# Editing a minibinder against a Cronobacter DUF3053 protein

The surface covered by the binder was mostly helical, with hydrophobic side chains bordered by charged residues and an adjoining stretch of strand and loop. It belonged to a DUF3053 domain-containing protein from Cronobacter. All structures and binding outcomes here were computed, and none was measured.

Target sequence: MAWLQSRTWKRVFFTLFMTGMVWQLAACDNNKEPEQRKAFIQFLQTRILPSEKLSVPTLTEQEKESFGKYADDYAILSDYSSEMTTAFSGNDQAMRQMRSVTSAKDMVEKRETIEKSRKEVGNIESKRADTMKSVEDRYSKLKQPDDLKAVFDQAYQKTVVRPNALLTQTLSLTDAILGQALDIGNYLNSLGNKVQYVGSMAQFTDQKQLDLFNEKLSAMREKQQELLAVARQLAGMQ

The first lead was a 79-residue minibinder with an N-terminal loop and two helices.

Starting binder: MKRFIIRFFSEEANIEDFIKLALMIRKVLKRFFSGDGDDDKDDEELEKAIEELKELIEELLEFMEEAEKAAKEEEEEEE

Computed backbone of the complex, before any changes:
Amino acid sequence: MAWLQSRTWKRVFFTLFMTGMVWQLAACDNNKEPEQRKAFIQFLQTRILPSEKLSVPTLTEQEKESFGKYADDYAILSDYSSEMTTAFSGNDQAMRQMRSVTSAKDMVEKRETIEKSRKEVGNIESKRADTMKSVEDRYSKLKQPDDLKAVFDQAYQKTVVRPNALLTQTLSLTDAILGQALDIGNYLNSLGNKVQYVGSMAQFTDQKQLDLFNEKLSAMREKQQELLAVARQLAGMQ
Amino acid sequence: MKRFIIRFFSEEANIEDFIKLALMIRKVLKRFFSGDGDDDKDDEELEKAIEELKELIEELLEFMEEAEKAAKEEEEEEE
């Protein structure tokens, strides 16, 4: 008898609680907007802005209910994060094979690997561009009270704009370096027997041909310095 | 007899390590976006990735300095 009463009491209490929650959700429209806005602002200020990471965690169901319509605004940030994580998980086989391009002869013989690497980089860049265009459009159409807008704009700068700028620079510089490597490989190939390969070195029979080769290396060096600068910025080394 | 002018390509270009640098930048960015799992483990993996990136940056800065020095010495030896 006591066992049945205890189980019945828990089920009655649970039912009343769940019914109350359903009525609250149905009544959480515009009437609760100020509370939902404050909860969302506090979440951004305590979980997103002070974090040393760029991660945009998935909201719990309680958080979604707590933020109301502003859960959709948050999705702008979380969608960018999710799409870029997916883009970074793409095929990078040819880029990894570039580690075997260590000699002038490799630059000639492995041009197909260089071309495939550029395609891999291009695929990531296309995804980045499409994602950022979609996110920018959604951001530009936001309708937020001034207090939320001030905080959300900071979160957007931190988790979308700044990472996107770094990624844009990295992909552009990587493609430029690969393009210059391809240009060098094609140039050496065009010289045919006028260039001899000894180990990792190239031997030229004409100073003007060497000067042009050095000019192409110098152009690559400039892009390599720019990529190092991006890497230092990312690593916090200035 | 042909006159040969030697250019040391692989150490002057070092393309393989700059491609490695590009891949490490992606690895660090991916770790920055990851945040669903154990925060302590994710933090450790991010710190490790940043340290690996810093090590490669230092190696490549030294490479760039040595390559510039070698190019200057080669220029001075020219007749």
């Amino acid at each position: 008898m006591a066992w049945l009463q205890s189980r019945t009491w828990k089920r009655v209490f649970f039912t009343l609680f769940m019914t109350g929650m359903v009525w609250q959700l149905a009544a959480c429209d515009n009437n609760k907007e100020p509370e939902q806005r404050k909860a969302f602002i506090q979440f951004l200020q305590t979980r997103i802005l002070p974090s040393e990471k760029l991660s945009v965690p998935t909201l719990t169901e309680q958080e979604k209910e707590s933020f109301g319509k502003y859960a959709d605004d948050y999705a702008i940030l979380s969608d960018y994060s999710s799409e870029m994580t997916t883009a970074f998980s793409g095929n990078d086989q040819a880029m990894r094979q570039m580690r075997s391009v260590t000699s002038a002869k490799d630059m000639v013989e492995k041009r197909e690997t260089i071309e495939k690497s550029r395609k891999e980089v291009g695929n990531i860049e296309s995804k980045r561009a499409d994602t950022m265009k979609s996110v920018e459009d959604r951001y530009s159409k936001l309708k937020q009270p001034d207090d939320l807008k001030a905080v959300f704009d900071q979160a957007y700068q931190k988790t979308v704009v700044r990472p996107n700028a770094l990624l844009t620079q990295t992909l552009s510089l990587t493609d430029a370096i690969l393009g210059q490597a391809l240009d060098i490989g094609n140039y050496l190939n065009s010289l045919g027997n006028k260039v001899q390969y000894v180990g990792s070195m190239a031997q030229f029979t004409d100073q003007k041909q060497l000067d042009l080769f050095n000019e192409k290396l110098s152009a690559m060096r400039e892009k390599q310095q720019e990529l190092l600068a991006v890497a230092r910025q990312l690593a916090g080394m200035q | 007899m042909k006159r040969f002018i030697i250019r040391f390509f692989s150490e002057e270009a070092n393309i393989e390590d700059f491609i490695k640098l590009a891949l490490m930048i992606r690895k660090v960015l991916k770790r920055f976006f990851s945040g669903d799992g154990d925060d302590d483990k994710d933090d450790e993996e991010l710190e490790k990735a940043i340290e690996e990136l810093k090590e490669l940056i230092e190696e490549l800065l030294e490479f760039m300095e040595e390559a510039e020095k070698a190019a200057k010495e080669e220029e001075e030896e020219e007749e």

## Mutant 1: Arg3Trp and Arg7Met

When Arg3Trp and Arg7Met went into the binder, predicted affinity fell sharply. Position 3 had no stable contact either way. In the binder's loop, Arg7 had lain against target Leu210, Phe213 and Asn214, hydrogen bonding to Asn214 and, backbone to backbone, to Ala202. Methionine, lacking arginine's polar tip, touched only Gln203, so the loop may have lost an anchor.

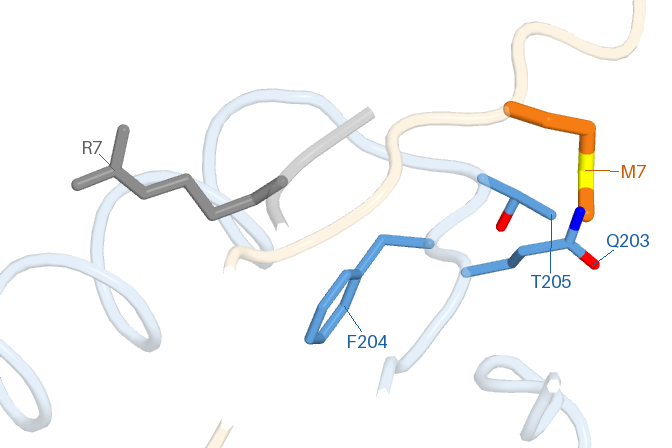
Arg7Met near target Gln203, Phe204 and Thr205, with the old binder laid onto the new pose (old side chain gray, new orange, target blue). The close-ups each come from a single predicted structure, whose polar contacts are dashed; the text counts only contacts that most of the models share.

## Mutant 2: Phe8Tyr and Ile19Asn

Given Phe8Tyr and Ile19Asn, the model expected greatly diminished binding. The binder shifted, and Tyr8 lost phenylalanine's contact with target Met201. In the first helix, Ile19 had nestled among target Met95, Met98 and Leu178, whereas Asn19 only grazed Met98 and Val101. A polar amide probably suited that greasy patch poorly.

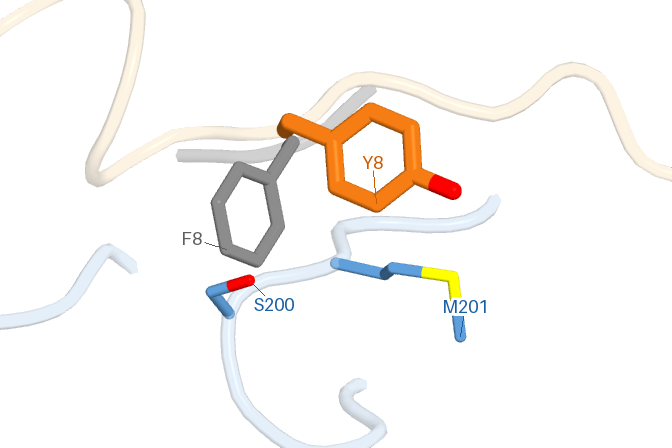
Phe8Tyr near target Ser200 and Met201.

## Mutant 3: Arg7Leu and Ile25Val

The takeaway for Arg7Leu and Ile25Val was that predicted binding deteriorated badly. Leu7 lost arginine's hydrogen bonds and merely brushed target Ala202 and Leu210. In the first helix, the shorter Val25 kept target Ala231 and Leu234 but no longer reached Thr170 or Leu227. Either loss could have been responsible.

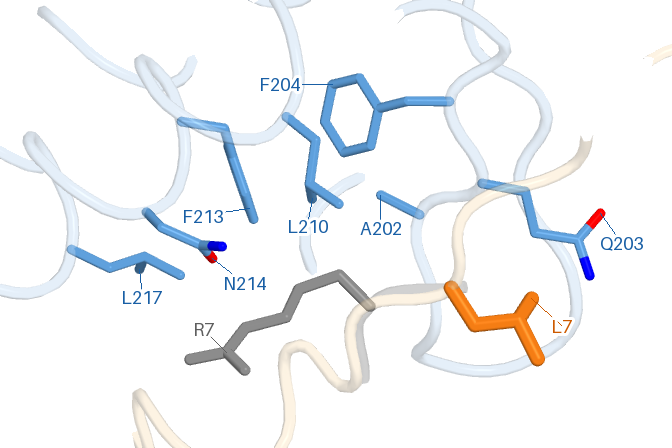
Arg7Leu near target Ala202, Leu210, Phe213 and Asn214.

## Mutant 4: Ile5Thr and Phe33Asp

With Ile5Thr and Phe33Asp, predicted affinity dropped steeply. The binder could not be placed reliably, so its new contacts were unknown. Ile5 had touched target Gln207 and Leu210, while Phe33, late in the first helix, had sat among target Leu54, Tyr80, Ser81, Met84, Phe88 and Pro163. Burying a carboxylate there would probably be costly.

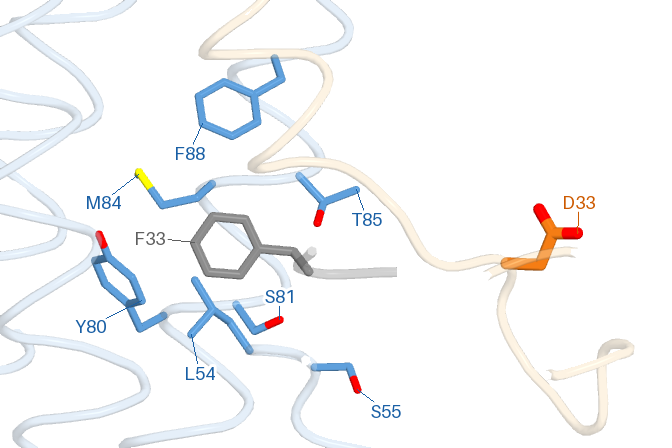
Phe33Asp laid onto the earlier design's pose, near target Leu54, Tyr80, Met84 and Phe88.

## Mutant 5: Leu23Lys and Ile57Leu

Given Leu23Lys and Ile57Leu, expected binding was much weaker. Again no trustworthy pose emerged. Leu23 had rested against target Met95 and Arg96, where lysine might meet charge repulsion. Ile57, in the second helix, had fitted against target Leu228, Ala231, Arg232 and Met237, where leucine's different branching might also matter.

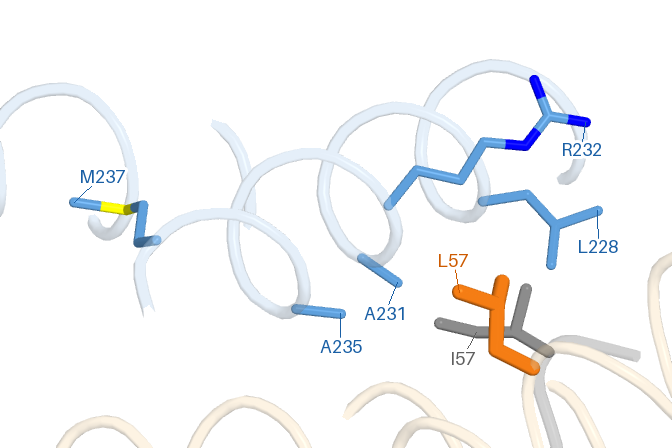
Ile57Leu near target Leu228, Ala231, Arg232 and Met237.

## Mutant 6: Ile15Met and Lys30Leu

For Ile15Met and Lys30Leu, the verdict was a decline in predicted binding. In the first helix, Met15 kept target Met107, Ala181 and Met220 and added Val101 and Ile177. Leu30 kept target Phe88 and traded a hydrogen bond to Ser89 for contact with Thr85. These contacts did not explain the decline, though the salt bridge from binder Glu12 to target Arg221 also disappeared.

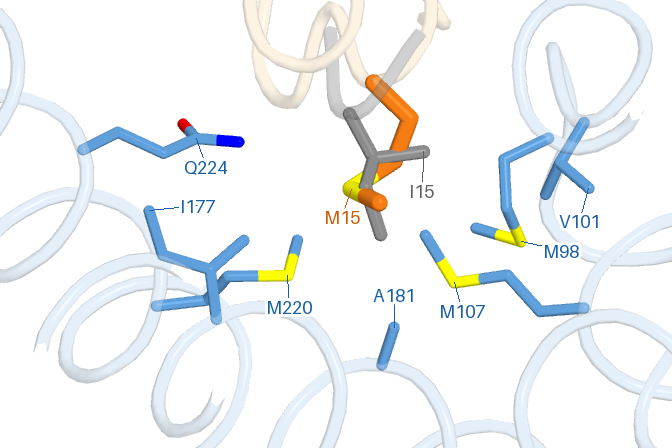
Ile15Met near target Val101, Met107, Ile177, Ala181 and Met220.

## Mutant 7: Ile50Val and Ile57Tyr

Putting Ile50Val and Ile57Tyr into the second helix lowered predicted affinity greatly. Position 50 exchanged a faint touch on target Ala235 for contact with Gln238. Tyr57 kept target Leu228, Ala231 and Arg232 but lost Met237. Binder Val28 and Leu53 also lost contacts nearby, suggesting that the bulky ring may have disturbed a close fit.

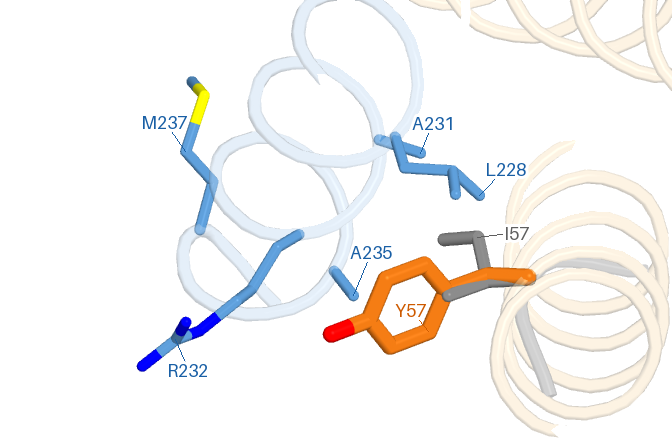
Ile57Tyr near target Leu228, Ala231, Arg232 and Met237.

## Mutant 8: Ala22Leu and Leu29Ile

Given Ala22Leu and Leu29Ile, both in the first helix, the model expected diminished binding. Ile29 retained leucine's partners, target Phe88, Leu167 and Leu234. Leu22 reached beyond target Thr174 to Met95 and Leu227, but binder Ile19 lost target Leu178 and binder Leu21 lost target Ala231. The larger side chain may have crowded its neighbours out of place.

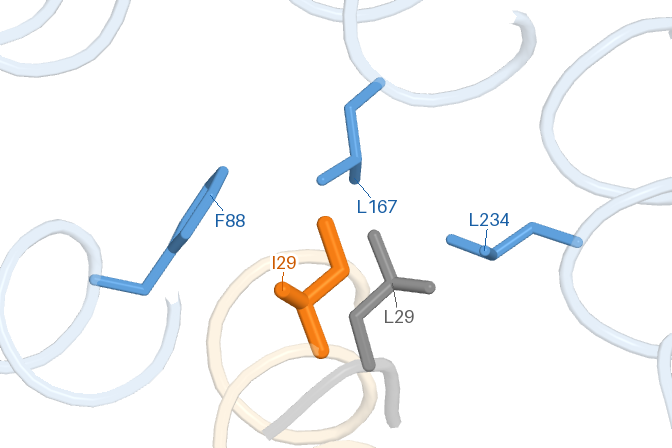
Leu29Ile near target Phe88, Leu167 and Leu234.

## Mutant 9: Glu11Gln and Leu23Met

The takeaway for Glu11Gln and Leu23Met was that predicted binding improved. Loop residue 11, previously without a stable partner, now brushed target Leu217 and Arg221. Met23 kept target Met95 and Arg96 and also reached Asp92, which gained a salt bridge with binder Arg26. Long, flexible methionine may have suited this partly polar patch, although neither edit was tested alone. This mutant became the current lead.

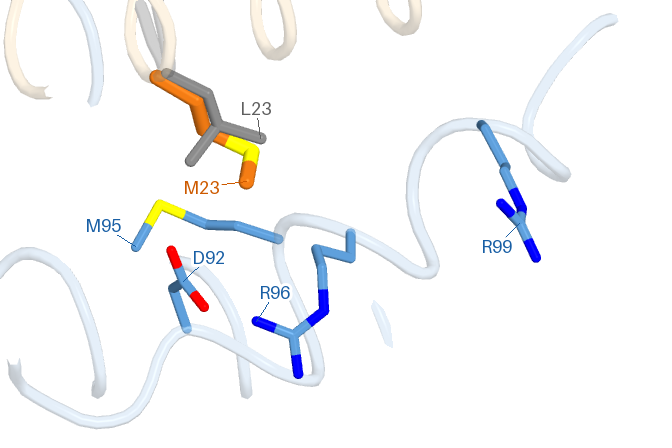
Leu23Met near target Asp92, Met95, Arg96 and Arg99.

## Mutant 10: Ile19Tyr and Phe32Leu

When Ile19Tyr and Phe32Leu entered the current lead, predicted affinity fell sharply. Tyr19 kept target Met98 but left Met95 and Leu178 for Arg96 and Arg99, perhaps too large for isoleucine's niche. Leu32 preserved the first helix's backbone hydrogen bonds to target Leu54 and Ser55 but lost Leu234. Both edits thus gave up hydrophobic contact.

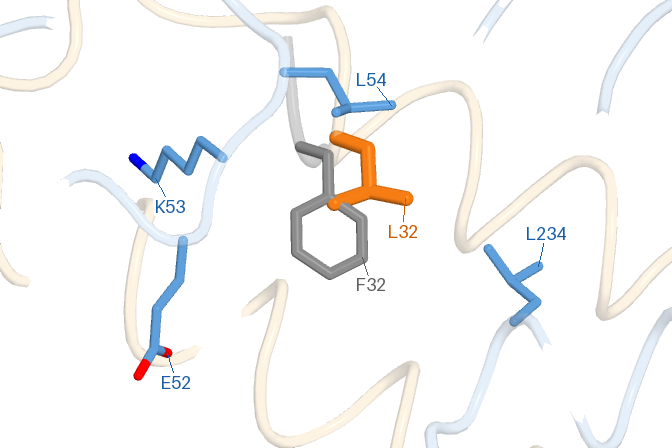
Phe32Leu near target Lys53, Leu54 and Leu234.

## Mutant 11: Ile25Val and Arg26Glu

Given Ile25Val and Arg26Glu, expected binding was far poorer. Val25 again fell short of target Leu227. Arg26 had paired with target Asp92 and leaned on Ile124 and Leu167, while Glu26 touched only Phe88. Reversing the charge removed the salt bridge and may have introduced repulsion from Asp92.

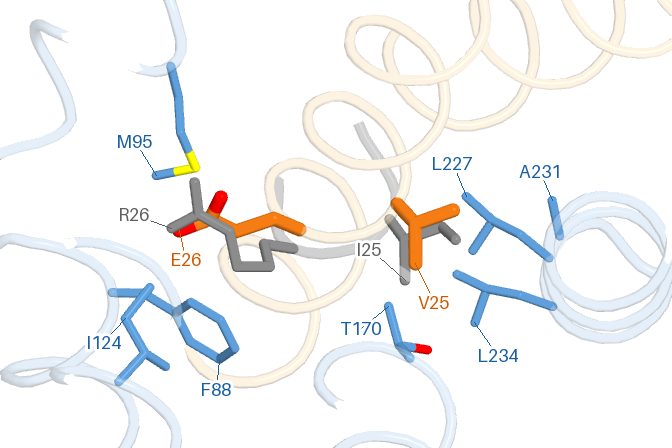
Ile25Val and Arg26Glu near target Phe88, Ile124, Thr170, Leu227 and Leu234.

## Mutant 12: Ile6Glu and Ile15Glu

For Ile6Glu and Ile15Glu, the result was a severe deterioration in predicted binding. The model could not settle on a pose. In the current lead, Ile6 had no lasting target contact, whereas Ile15 lay against target Met98 and Ala181. A charge in that nonpolar site seemed the likelier problem.

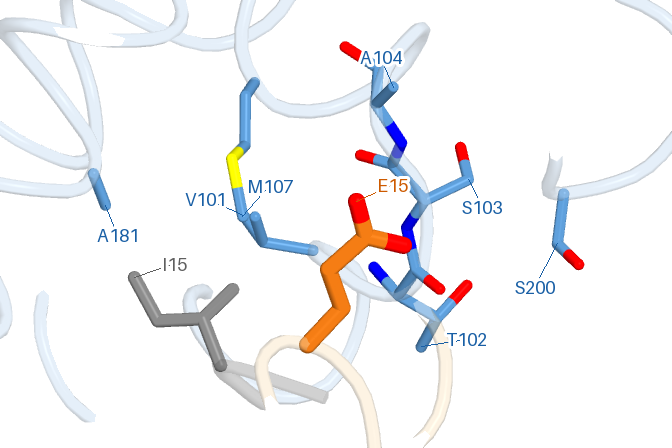
Ile15Glu near target Val101, Thr102, Met107 and Ala181.

## Mutant 13: Leu60Phe and Glu74Lys

With Leu60Phe and Glu74Lys in the second helix, predicted affinity dropped steeply. Phe60 touched target Leu228, as leucine had, and Lys74 lost glutamate's light contact with target Leu210 and Asn214. These small differences explained little, but the pose shifted, and binder Ala13 lost its backbone hydrogen bond to target Gln224.

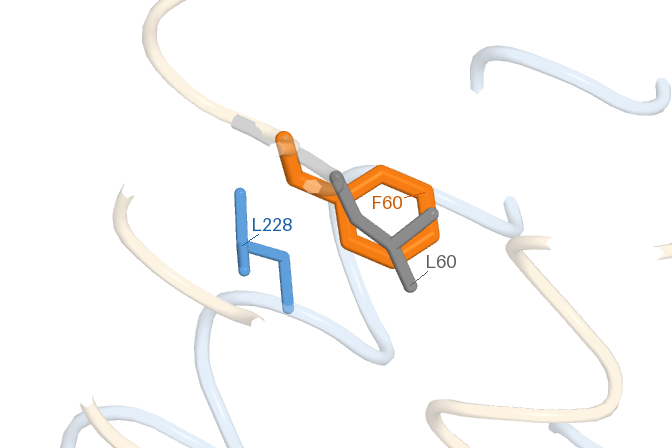
Leu60Phe beside target Leu228.

## Mutant 14: Leu60Asp and Met64Tyr

Given Leu60Asp and Met64Tyr, the model expected greatly diminished binding. No dependable complex was obtained. Leu60 had covered target Leu228, an unpromising partner for aspartate. Met64, further along the second helix, had lain against target Arg221, Gln224 and Gln225, where a rigid ring might fit less easily.

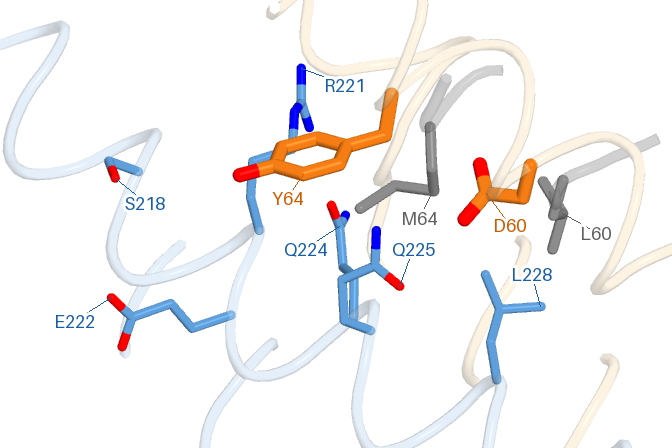
Met64Tyr and Leu60Asp laid onto the earlier design's pose, near target Arg221, Gln224, Gln225 and Leu228.

## Mutant 15: Lys30Leu and Phe33Met

The takeaway for Lys30Leu and Phe33Met was stronger predicted binding. Leu30 again gave up the hydrogen bond to target Ser89 and covered Thr85 and Phe88. Met33 kept target Tyr80 and Ser81 but lost Leu54, Phe88 and Pro163, and binder Arg26 lost its salt bridge.

The gain may have come partly from the loop, where binder Phe8 left target Met201, touched Thr205 and Asp206, and formed a backbone hydrogen bond with Phe204. Lys30Leu had also appeared in the weaker Mutant 6, so it did not guarantee improvement. This mutant became the current lead, carrying Glu11Gln and Leu23Met forward.

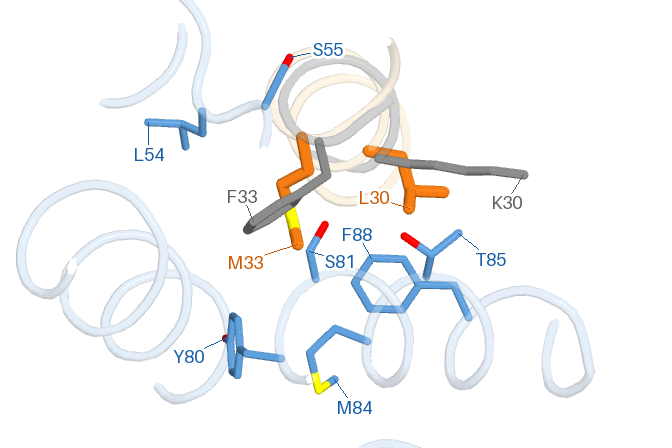
Phe33Met and Lys30Leu near target Tyr80, Ser81, Thr85 and Phe88.

## Mutant 16: Arg7Asn and Leu29Ile

When Arg7Asn and Leu29Ile were added, predicted affinity held about level. In the current lead, Arg7 only skimmed target Gln203 and Phe204, so there was probably little to lose, and Asn7 rested on Gln203. Ile29 exchanged target Phe88 and Pro163 for Leu166, Leu167 and Leu234, apparently an even hydrophobic trade. The current lead stayed.

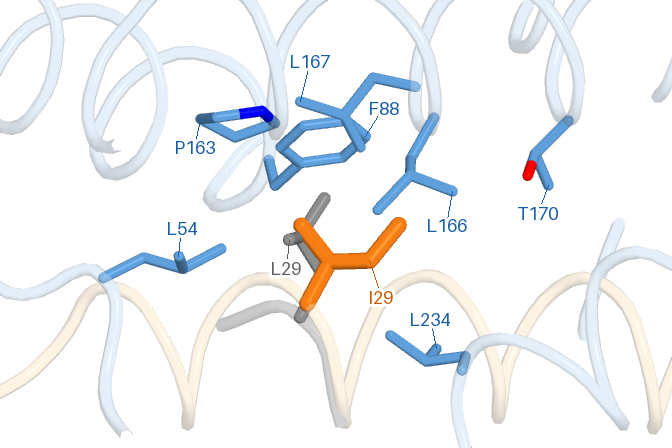
Leu29Ile near target Phe88, Pro163, Leu166, Leu167 and Leu234.

## Mutant 17: Arg26Ile and Leu29Ile

Given Arg26Ile and Leu29Ile, expected binding was essentially unaltered. Ile29 made the same exchange as before. Ile26 replaced arginine's hydrogen bond to the backbone of target Asn91 with contacts to Phe88 and Thr170. With the Asp92 salt bridge already gone, nonpolar contact seemed an adequate substitute. The current lead was kept.

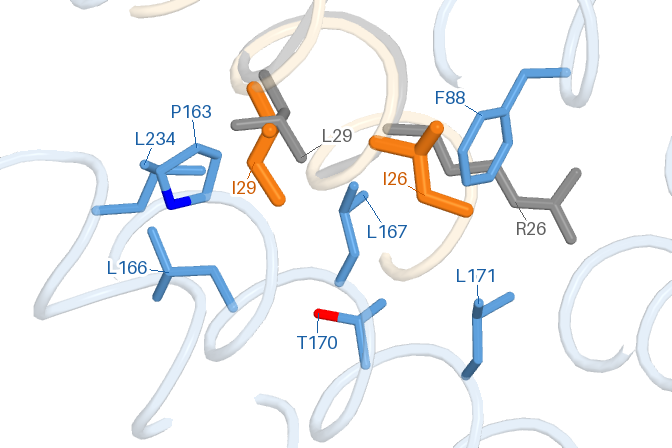
Leu29Ile and Arg26Ile near target Phe88, Leu166, Leu167, Thr170 and Leu234.

## The final design

The best design was Mutant 15, carrying Glu11Gln, Leu23Met, Lys30Leu and Phe33Met. Its interface was modelled with confidence, and its predicted binding was far better than the starting binder's.

Final binder: MKRFIIRFFSQEANIEDFIKLAMMIRKVLLRFMSGDGDDDKDDEELEKAIEELKELIEELLEFMEEAEKAAKEEEEEEE

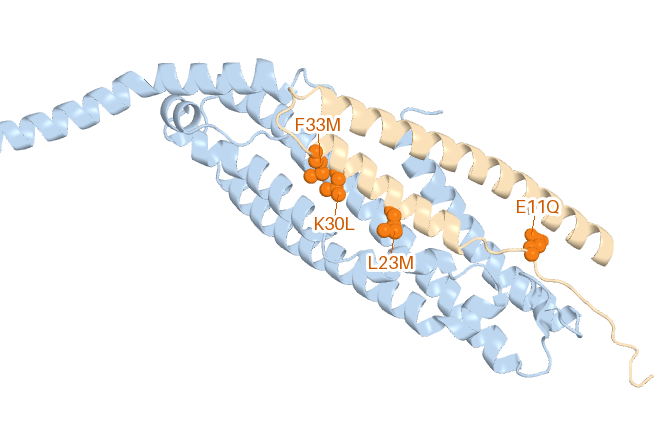
The final complex, with the target pale blue, the binder pale orange and the side chains that differ from the start as orange spheres.

## What the target wants from a binder

Every mutant paired two edits, so preferences at single positions remained inferences. The predictions favored a hydrophobic face on the binder's first helix: Ile15 against target Met107, Ala181 and Met220; Ile19 against Met95, Met98 and Leu178; a small Ala22 against Thr174; Ile25 reaching Leu227; and Phe32 against Leu54 and Leu234. Methionine at binder positions 23 and 33 and leucine at 30 belonged to the best combination. Position 29 accepted leucine or isoleucine in that setting, and position 26 accepted arginine or isoleucine.

On the second helix, the predictions favored keeping Ile57 and Leu60 against target Leu228, and Met64 along Arg221, Gln224 and Gln225. The final binder's loop was held by backbone hydrogen bonds from Phe8 and Ser10 to target Phe204 and Ala202. Binder Arg7 seemed to matter only while it made close contact.

The predictions argued against putting charged or polar groups at binder positions 15, 19, 23, 33 and 60, glutamate at 26, aromatic rings at 19, 57, 60 and 64, or shorter side chains at 25 and 32. They favored nonpolar side chains sized to their sites, since extra contacts alone did not ensure stronger modelled binding.